User: A glutamate in a loop of my target, a Pseudomonas YafO family toxin from a type II toxin-antitoxin system, accepts hydrogen bonds from the backbone of a nanobody.

Target sequence: MLPPYFGREAAYVRPQAAINAGLMHIHIAIPPTVFPEHRPQYDRTCPMGDPNGDAALVYTQGLYEEDRYSLIALLHPDAHARARRREIMDYLARVASRFRDKY

Starting nanobody: QVQLVESGGGLAQAGGSLRLSCAASGRTDSIRYMAWFRQPPGKEREFVAAGGRKMKYTKYADSVKGRFTISRDNAKNTVYLQMNSLKPEDTAVYYCAAAPNPAIYQSELYDYWGQGTQVTVSS

Here is the predicted structure of the unmutated complex.
Amino acid sequence: MLPPYFGREAAYVRPQAAINAGLMHIHIAIPPTVFPEHRPQYDRTCPMGDPNGDAALVYTQGLYEEDRYSLIALLHPDAHARARRREIMDYLARVASRFRDKY
Amino acid sequence: QVQLVESGGGLAQAGGSLRLSCAASGRTDSIRYMAWFRQPPGKEREFVAAGGRKMKYTKYADSVKGRFTISRDNAKNTVYLQMNSLKPEDTAVYYCAAAPNPAIYQSELYDYWGQGTQVTVSS
């Protein structure tokens, strides 16, 4: 069972560099924000209109070693807006790619 | 350049079982993540199950969790969906999909799709 502060996980779908690097994220409830207790993980998303309640942990899985992960960044506040900035996502994709070149 | 072919669909009774197969051919060295999706009659295609080459961190839709199992035989380039305790709402066309990276339920990230196999569950 995941901790209640972990939410929905998904791959980034833009920019292309993030897709190619297998860049993933999981929504995080940072106090005082909480996900409703009855809500299943796949439905736990952060509100886009509340920047302080909008956090995402960015990670990637190893290319050759599926058990190995890299925790790359925490996007907060306003994780959705930060993920729309090309320069941020290109940088995170480069970090993910360097990890996946090794693992 | 990658072809996916599903088989094993058919008619089942409620409470019964079926096993679907998806054989991959072509340039399969780049497909590391495999999934099953389904499209019930008159509804949108929906995620069923997914996993990587080792099927260690498999993901399932809540509606099938505990009843369906995704597995893979890498020597045969084949992914399976074992469907137990079938229900009429499992009736759908089942599609196999493949991607180079984890995509879970995000259908737009899967590069290759099979033609689908019909599963019909009668009460």
């Amino acid at each position: 069972m995941l901790p209640p502060y972990f939410g929905r996980e998904a791959a980034y779908v833009r920019p292309q560099a993030a897709i190619n690097a297998g860049l993933m994220h999981i929504h995080i409830a940072i106090p005082p924000t909480v996900f409703p207790e009855h809500r299943p993980q796949y439905d736990r998303t952060c509100p886009m209109g509340d920047p302080n309640g909008d956090a995402a942990l960015v990670y990637t899985q190893g290319l050759y070693e599926e058990d190995r992960y890299s925790l790359i960044a925490l996007l907060h506040p306003d994780a959705h807006a930060r993920a729309r900035r090309r320069e941020i996502m290109d940088y995170l994709a480069r970090v993910a790619s360097r990890f996946r070149d090794k693992y | 350049q990658v072809q996916l072919v599903e088989s094993g669909g058919g008619l089942a009774q409620a409470g019964g079982s079926l096993r679907l197969s998806c054989a991959a051919s072509g340039r399969t060295d780049s497909i590391r993540y495999m999934a099953w999706f389904r499209q019930p009659p008159g509804k949108e295609r929906e995620f069923v199950a997914a996993g990587g080459r080792k099927m260690k961190y498999t993901k399932y839709a809540d509606s099938v969790k505990g009843r369906f199992t995704i597995s893979r035989d890498n020597a045969k380039n084949t992914v399976y969906l074992q469907m137990n305790s079938l229900k009429p709402e499992d009736t759908a066309v089942y599609y196999c999909a493949a991607a180079p990276n984890p995509a879970i339920y995000q259908s737009e990230l899967y590069d290759y799709w099979g033609q689908g196999t019909q599963v019909t569950v009668s009460s």

How do the two fit together?

Expert: All structures and binding outcomes here are computed predictions, with nothing measured experimentally. Numbering runs sequentially along each chain, not by an antibody scheme. That glutamate is target E66, which meets the binder's CDR2. CDR3 lies along target residues R8 to V13 and also reaches I19, M24 and R100.

User: Does K59Y make the binder stick better?

Expert: No, predicted binding is far worse. Binder K59 in CDR2 forms a salt bridge with target E9, which tyrosine only grazes. Losing the charge pair probably outweighs the contacts gained elsewhere, so lysine stays.

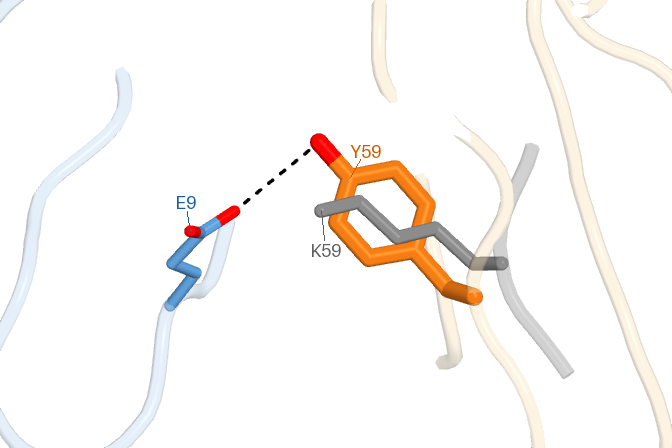
K59Y beside target E9, with the old side chain gray, the new one orange and target residues blue. These views use one predicted model apiece and draw its polar contacts as dashes; the text counts only contacts that most of the models share.

User: Is N101V an improvement or a regression?

Expert: A large predicted regression. Binder N101 in CDR3 hydrogen-bonds to target R100 and the I19 backbone, and rests against G22. Valine only packs against I19. Its side chain cannot form hydrogen bonds, which likely explains the loss.

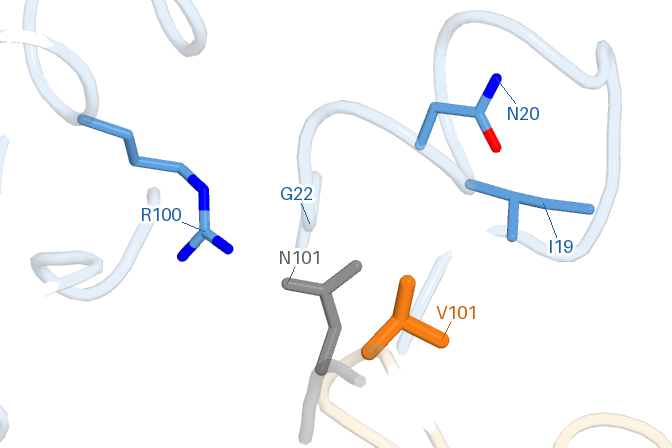
N101V with target I19, N20, G22 and R100.

User: Predict the consequence of Q106G for target engagement.

Expert: Much weaker engagement is expected. Binder Q106 in CDR3 lies against target A10 and A11 and hydrogen-bonds to the A11 backbone. The glycine design cannot be placed reliably, so its contacts are unknown, but removing the side chain plausibly costs an anchor and loosens the loop.

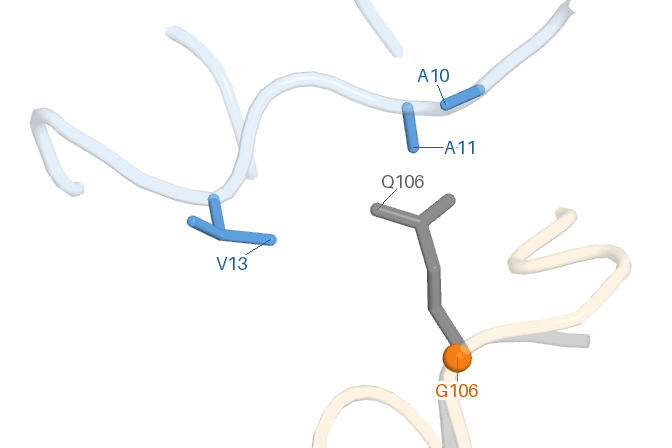
Q106G laid onto the earlier design's pose, with target A10, A11 and V13.

User: Were the binder to carry K54H, how would it fare?

Expert: It is predicted to be on par, so K54 stays. Either residue at this CDR2 position touches target E66 and bonds to it through the binder's backbone, an interaction that need not depend on the side chain.

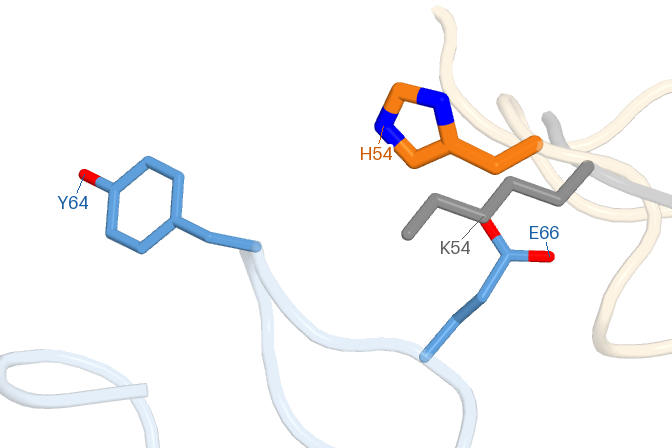
K54H with target Y64 and E66.

User: How would I31T change the interaction?

Expert: It would strengthen it, by prediction, and this becomes the best design so far. Neither isoleucine nor threonine at this CDR1 position keeps a lasting contact with the target, so the contacts do not explain the gain.

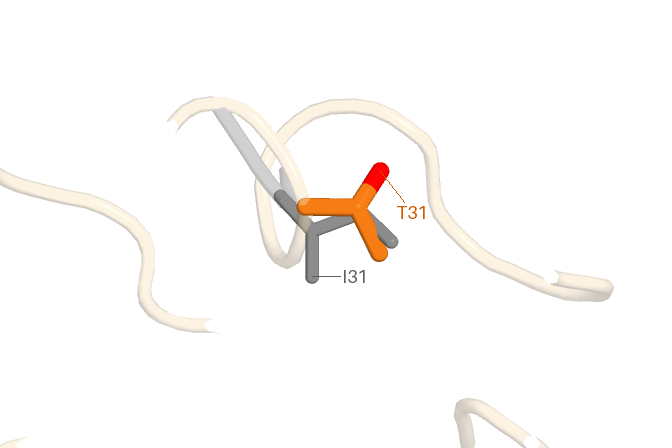
I31T, with no target residue near enough to draw.

User: With I31T carried forward, does L109I improve binding?

Expert: No, modelled binding is worse. Binder L109 in CDR3 spans target V13 and I19, whereas isoleucine reaches only V13. Binder Y105 also loses its bond to the target E9 backbone. Both side chains are hydrophobic and equal in size, so shape seems to matter.

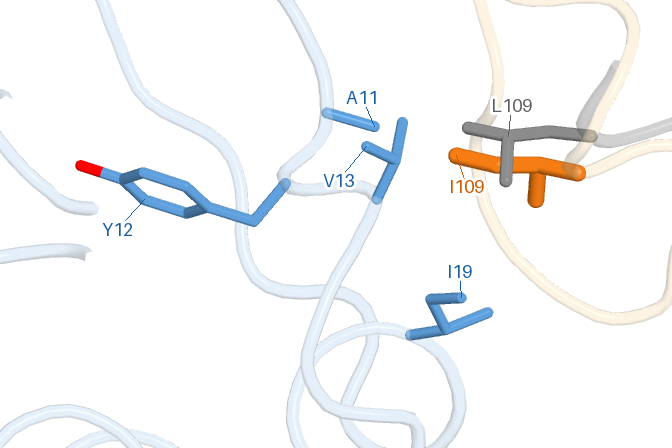
L109I with target A11, Y12, V13 and I19.

User: Is Y57M a step up or down from the best design so far?

Expert: Neither; it is predicted to perform alike and is not kept. In CDR2, methionine lies against target D67 and Y69 as tyrosine does. Neighbouring binder residues gain hydrogen bonds to target Y64 and E66, while binder P102 loses touch with target M24, with no clear net benefit.

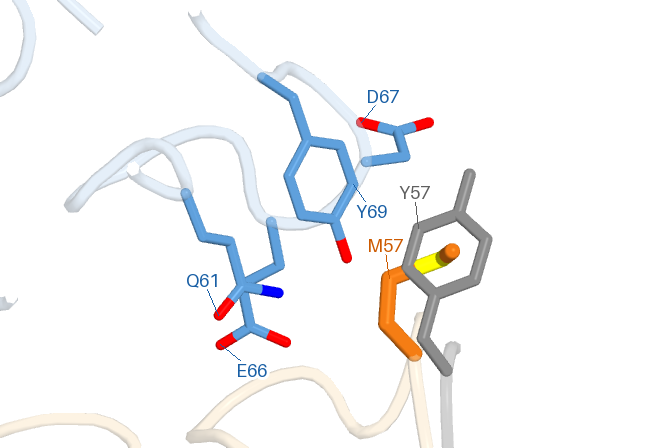
Y57M with target Q61, E66, D67 and Y69.

User: What does Q106Y do to engagement?

Expert: It greatly weakens predicted engagement. Tyrosine still covers target A10 and A11 and adds V13, but the hydrogen bond to the A11 backbone disappears, and binder P102 and I104 change partners. Extra packing apparently cannot replace glutamine's amide at this strand.

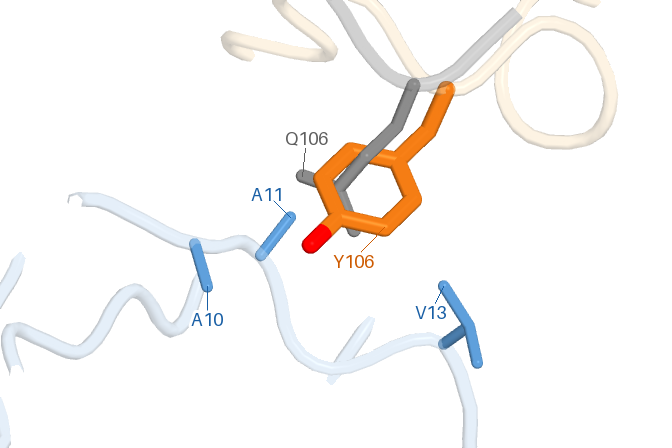
Q106Y with target A10, A11 and V13.

User: How would a design with I104G fare?

Expert: Far worse than the best design so far, in the prediction. Binder I104 in CDR3 leans on target E9, while glycine holds no stable contact. The adjacent binder Y105 also loses its bond to the E9 backbone, suggesting that isoleucine both supplies packing and steadies the loop.

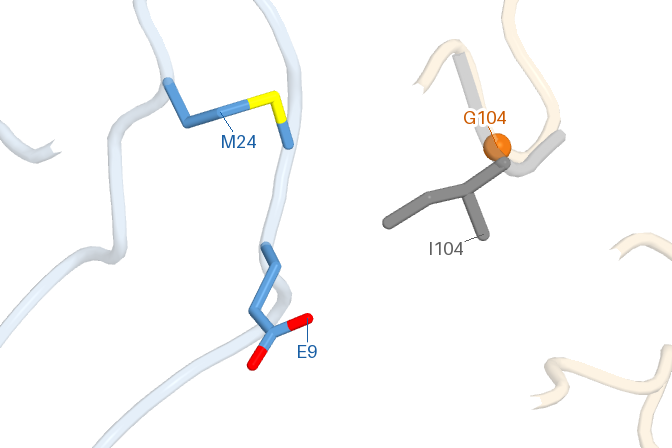
I104G with target E9 and M24.

User: How would E108K affect the interaction?

Expert: It is expected to leave it about the same, so E108 stays. This CDR3 glutamate now only brushes target V13, and lysine packs against it. Tolerance of a charge reversal suggests that charge matters little here.

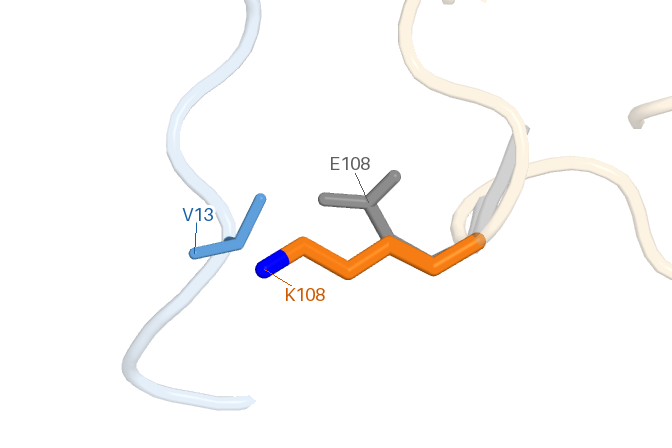
E108K with target V13.

User: Does Q106D make the binder hold more tightly?

Expert: No, computed binding is worse. Aspartate touches target V13 but gives up A10 and A11, including the backbone bond. Binder Y105 also loses its hydrogen bonds to target R8 and E9. Being shorter and lacking an amide donor, aspartate probably cannot meet the strand as glutamine does.

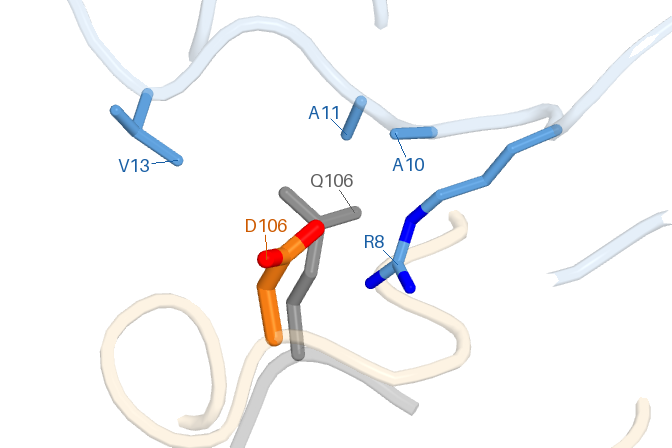
Q106D with target R8, A10, A11 and V13.

User: Is Y105L a gain or a loss?

Expert: A large predicted loss. Binder Y105 in CDR3 packs against target R8 and hydrogen-bonds to both R8 and the E9 backbone. The leucine design yields no trustworthy arrangement to inspect. It lacks both the ring and the hydroxyl, and either could matter.

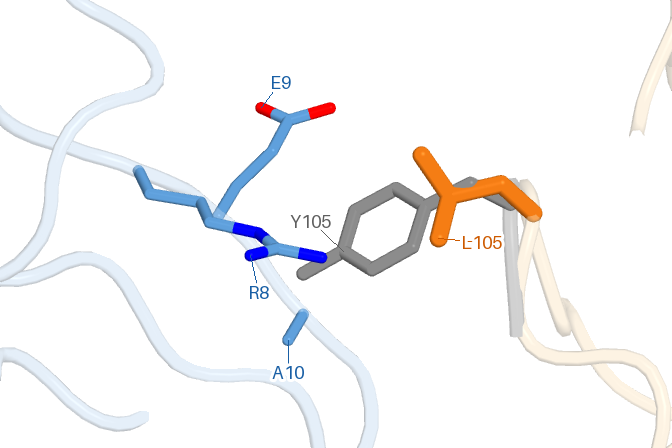
Y105L with target R8, E9 and A10.

User: Predict the effect of Y57W on engagement.

Expert: Stronger engagement is predicted, and Y57W joins I31T in the best design so far. Where tyrosine lies against target D67 and Y69, tryptophan packs against Q61 and E66, hydrogen-bonds to Q61, and bonds to E66 through its backbone. Binder Y33, K54 and M55 gain hydrogen bonds to target Q61, Y64 and E66, respectively. Each of those also appears in designs that do not improve, so the indole's own contacts are the likelier cause.

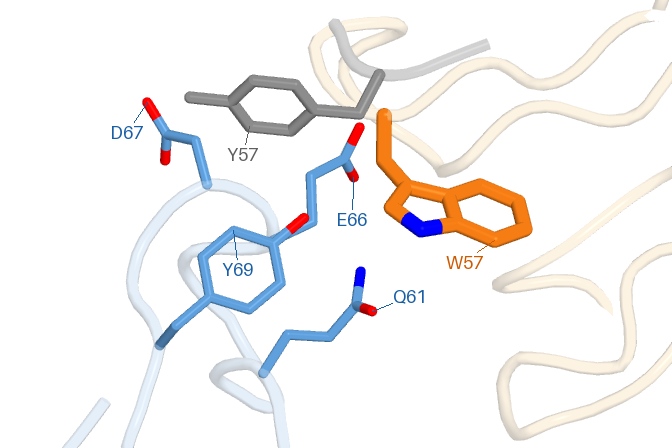
Y57W with target Q61, E66, D67 and Y69.

User: Were that design to carry L109Y, how would it do?

Expert: Worse, according to the prediction. Tyrosine touches target V13 and I19 just as leucine does, so the contacts leave the drop unexplained. A larger, more polar ring may suit this hydrophobic patch less well.

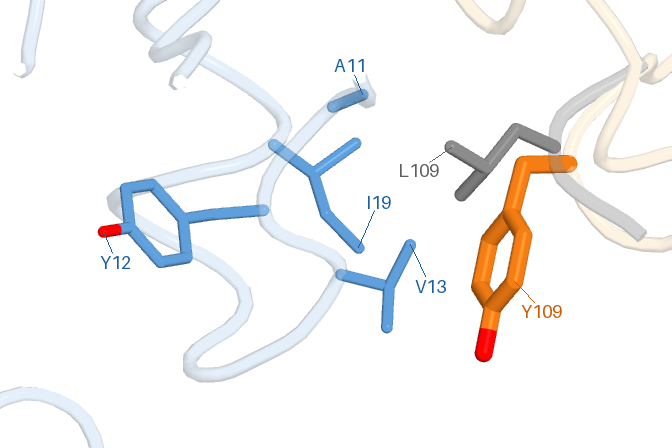
L109Y with target A11, Y12, V13 and I19.

User: How would M55K change the interaction?

Expert: It would weaken the modelled interaction. The backbone of binder M55 in CDR2 bonds to target E66, whereas lysine makes no persistent contact. Binder K56 also lets go of E66, and binder K54 loses its bond to the target Y64 backbone. A third consecutive lysine may distort the loop, despite the acidic target residues nearby.

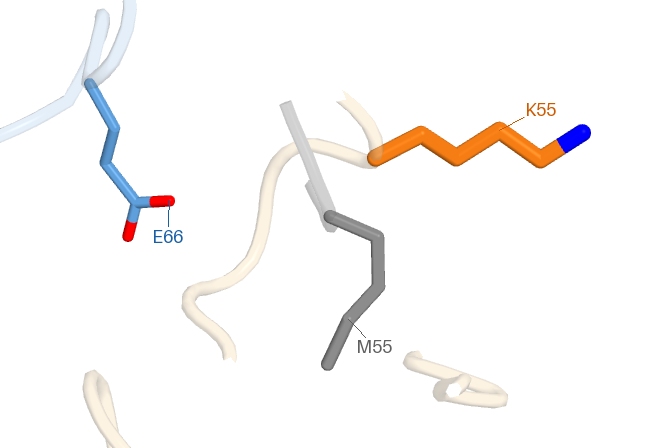
M55K with target E66.

User: Does E108D make the binder stick better?

Expert: No, predicted binding stays roughly where it was, and the substitution is not kept. Glutamate skims target V13 and the shorter aspartate has no consistent contact, which fits a peripheral position.

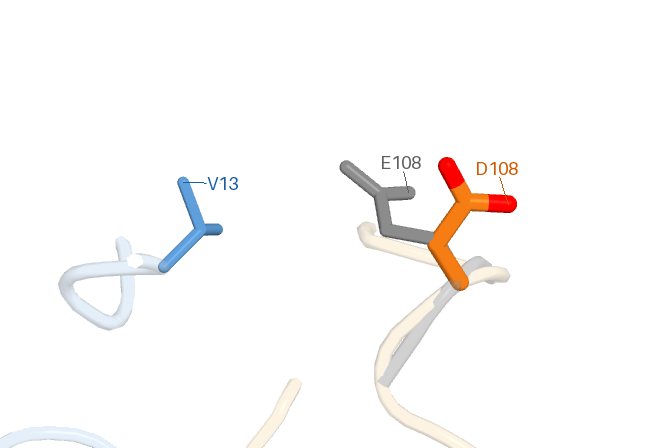
E108D with target V13.

User: Which design is best overall, and what does this target want from a binder?

Expert: The best is I31T/Y57W, predicted to bind better than the starting nanobody, with a confidently modelled interface.

Its sequence: QVQLVESGGGLAQAGGSLRLSCAASGRTDSTRYMAWFRQPPGKEREFVAAGGRKMKWTKYADSVKGRFTISRDNAKNTVYLQMNSLKPEDTAVYYCAAAPNPAIYQSELYDYWGQGTQVTVSS

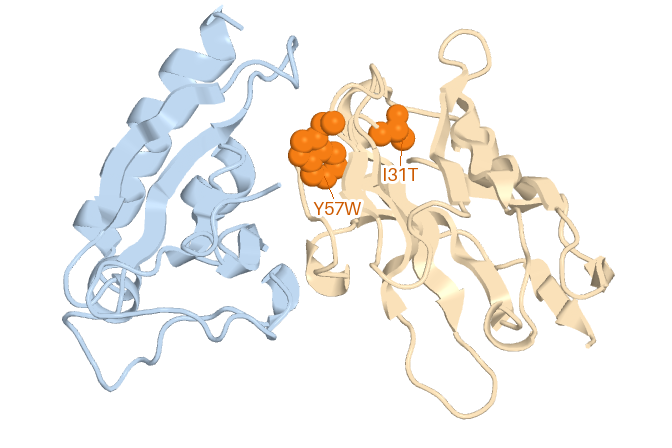
The whole I31T/Y57W complex, with the target pale blue, the binder pale orange and the changed side chains as orange spheres.

In the binder's CDR3, the predictions favor side chains that hydrogen-bond to the target's backbone: asparagine at 101 for target I19, tyrosine at 105 for E9, and glutamine at 106 for A11. The first two also bond to target R100 and R8, respectively. Around them, hydrophobic packing comes from isoleucine at 104, against target E9 and M24, and leucine at 109, across target V13 and I19.

In CDR2, they favor a positive charge at 59 opposite target E9, tryptophan at 57 against target Q61 and E66, and a loop that offers its backbone to E66, with methionine preferred to lysine at 55. Threonine at binder position 31 helps for no evident reason, while 54 and 108 tolerate the substitutions tried.

The predictions argue against breaking the salt bridge to target E9, putting glycine at binder 104 or 106, reshaping binder L109, or trading CDR3's hydrogen bonds for packing alone.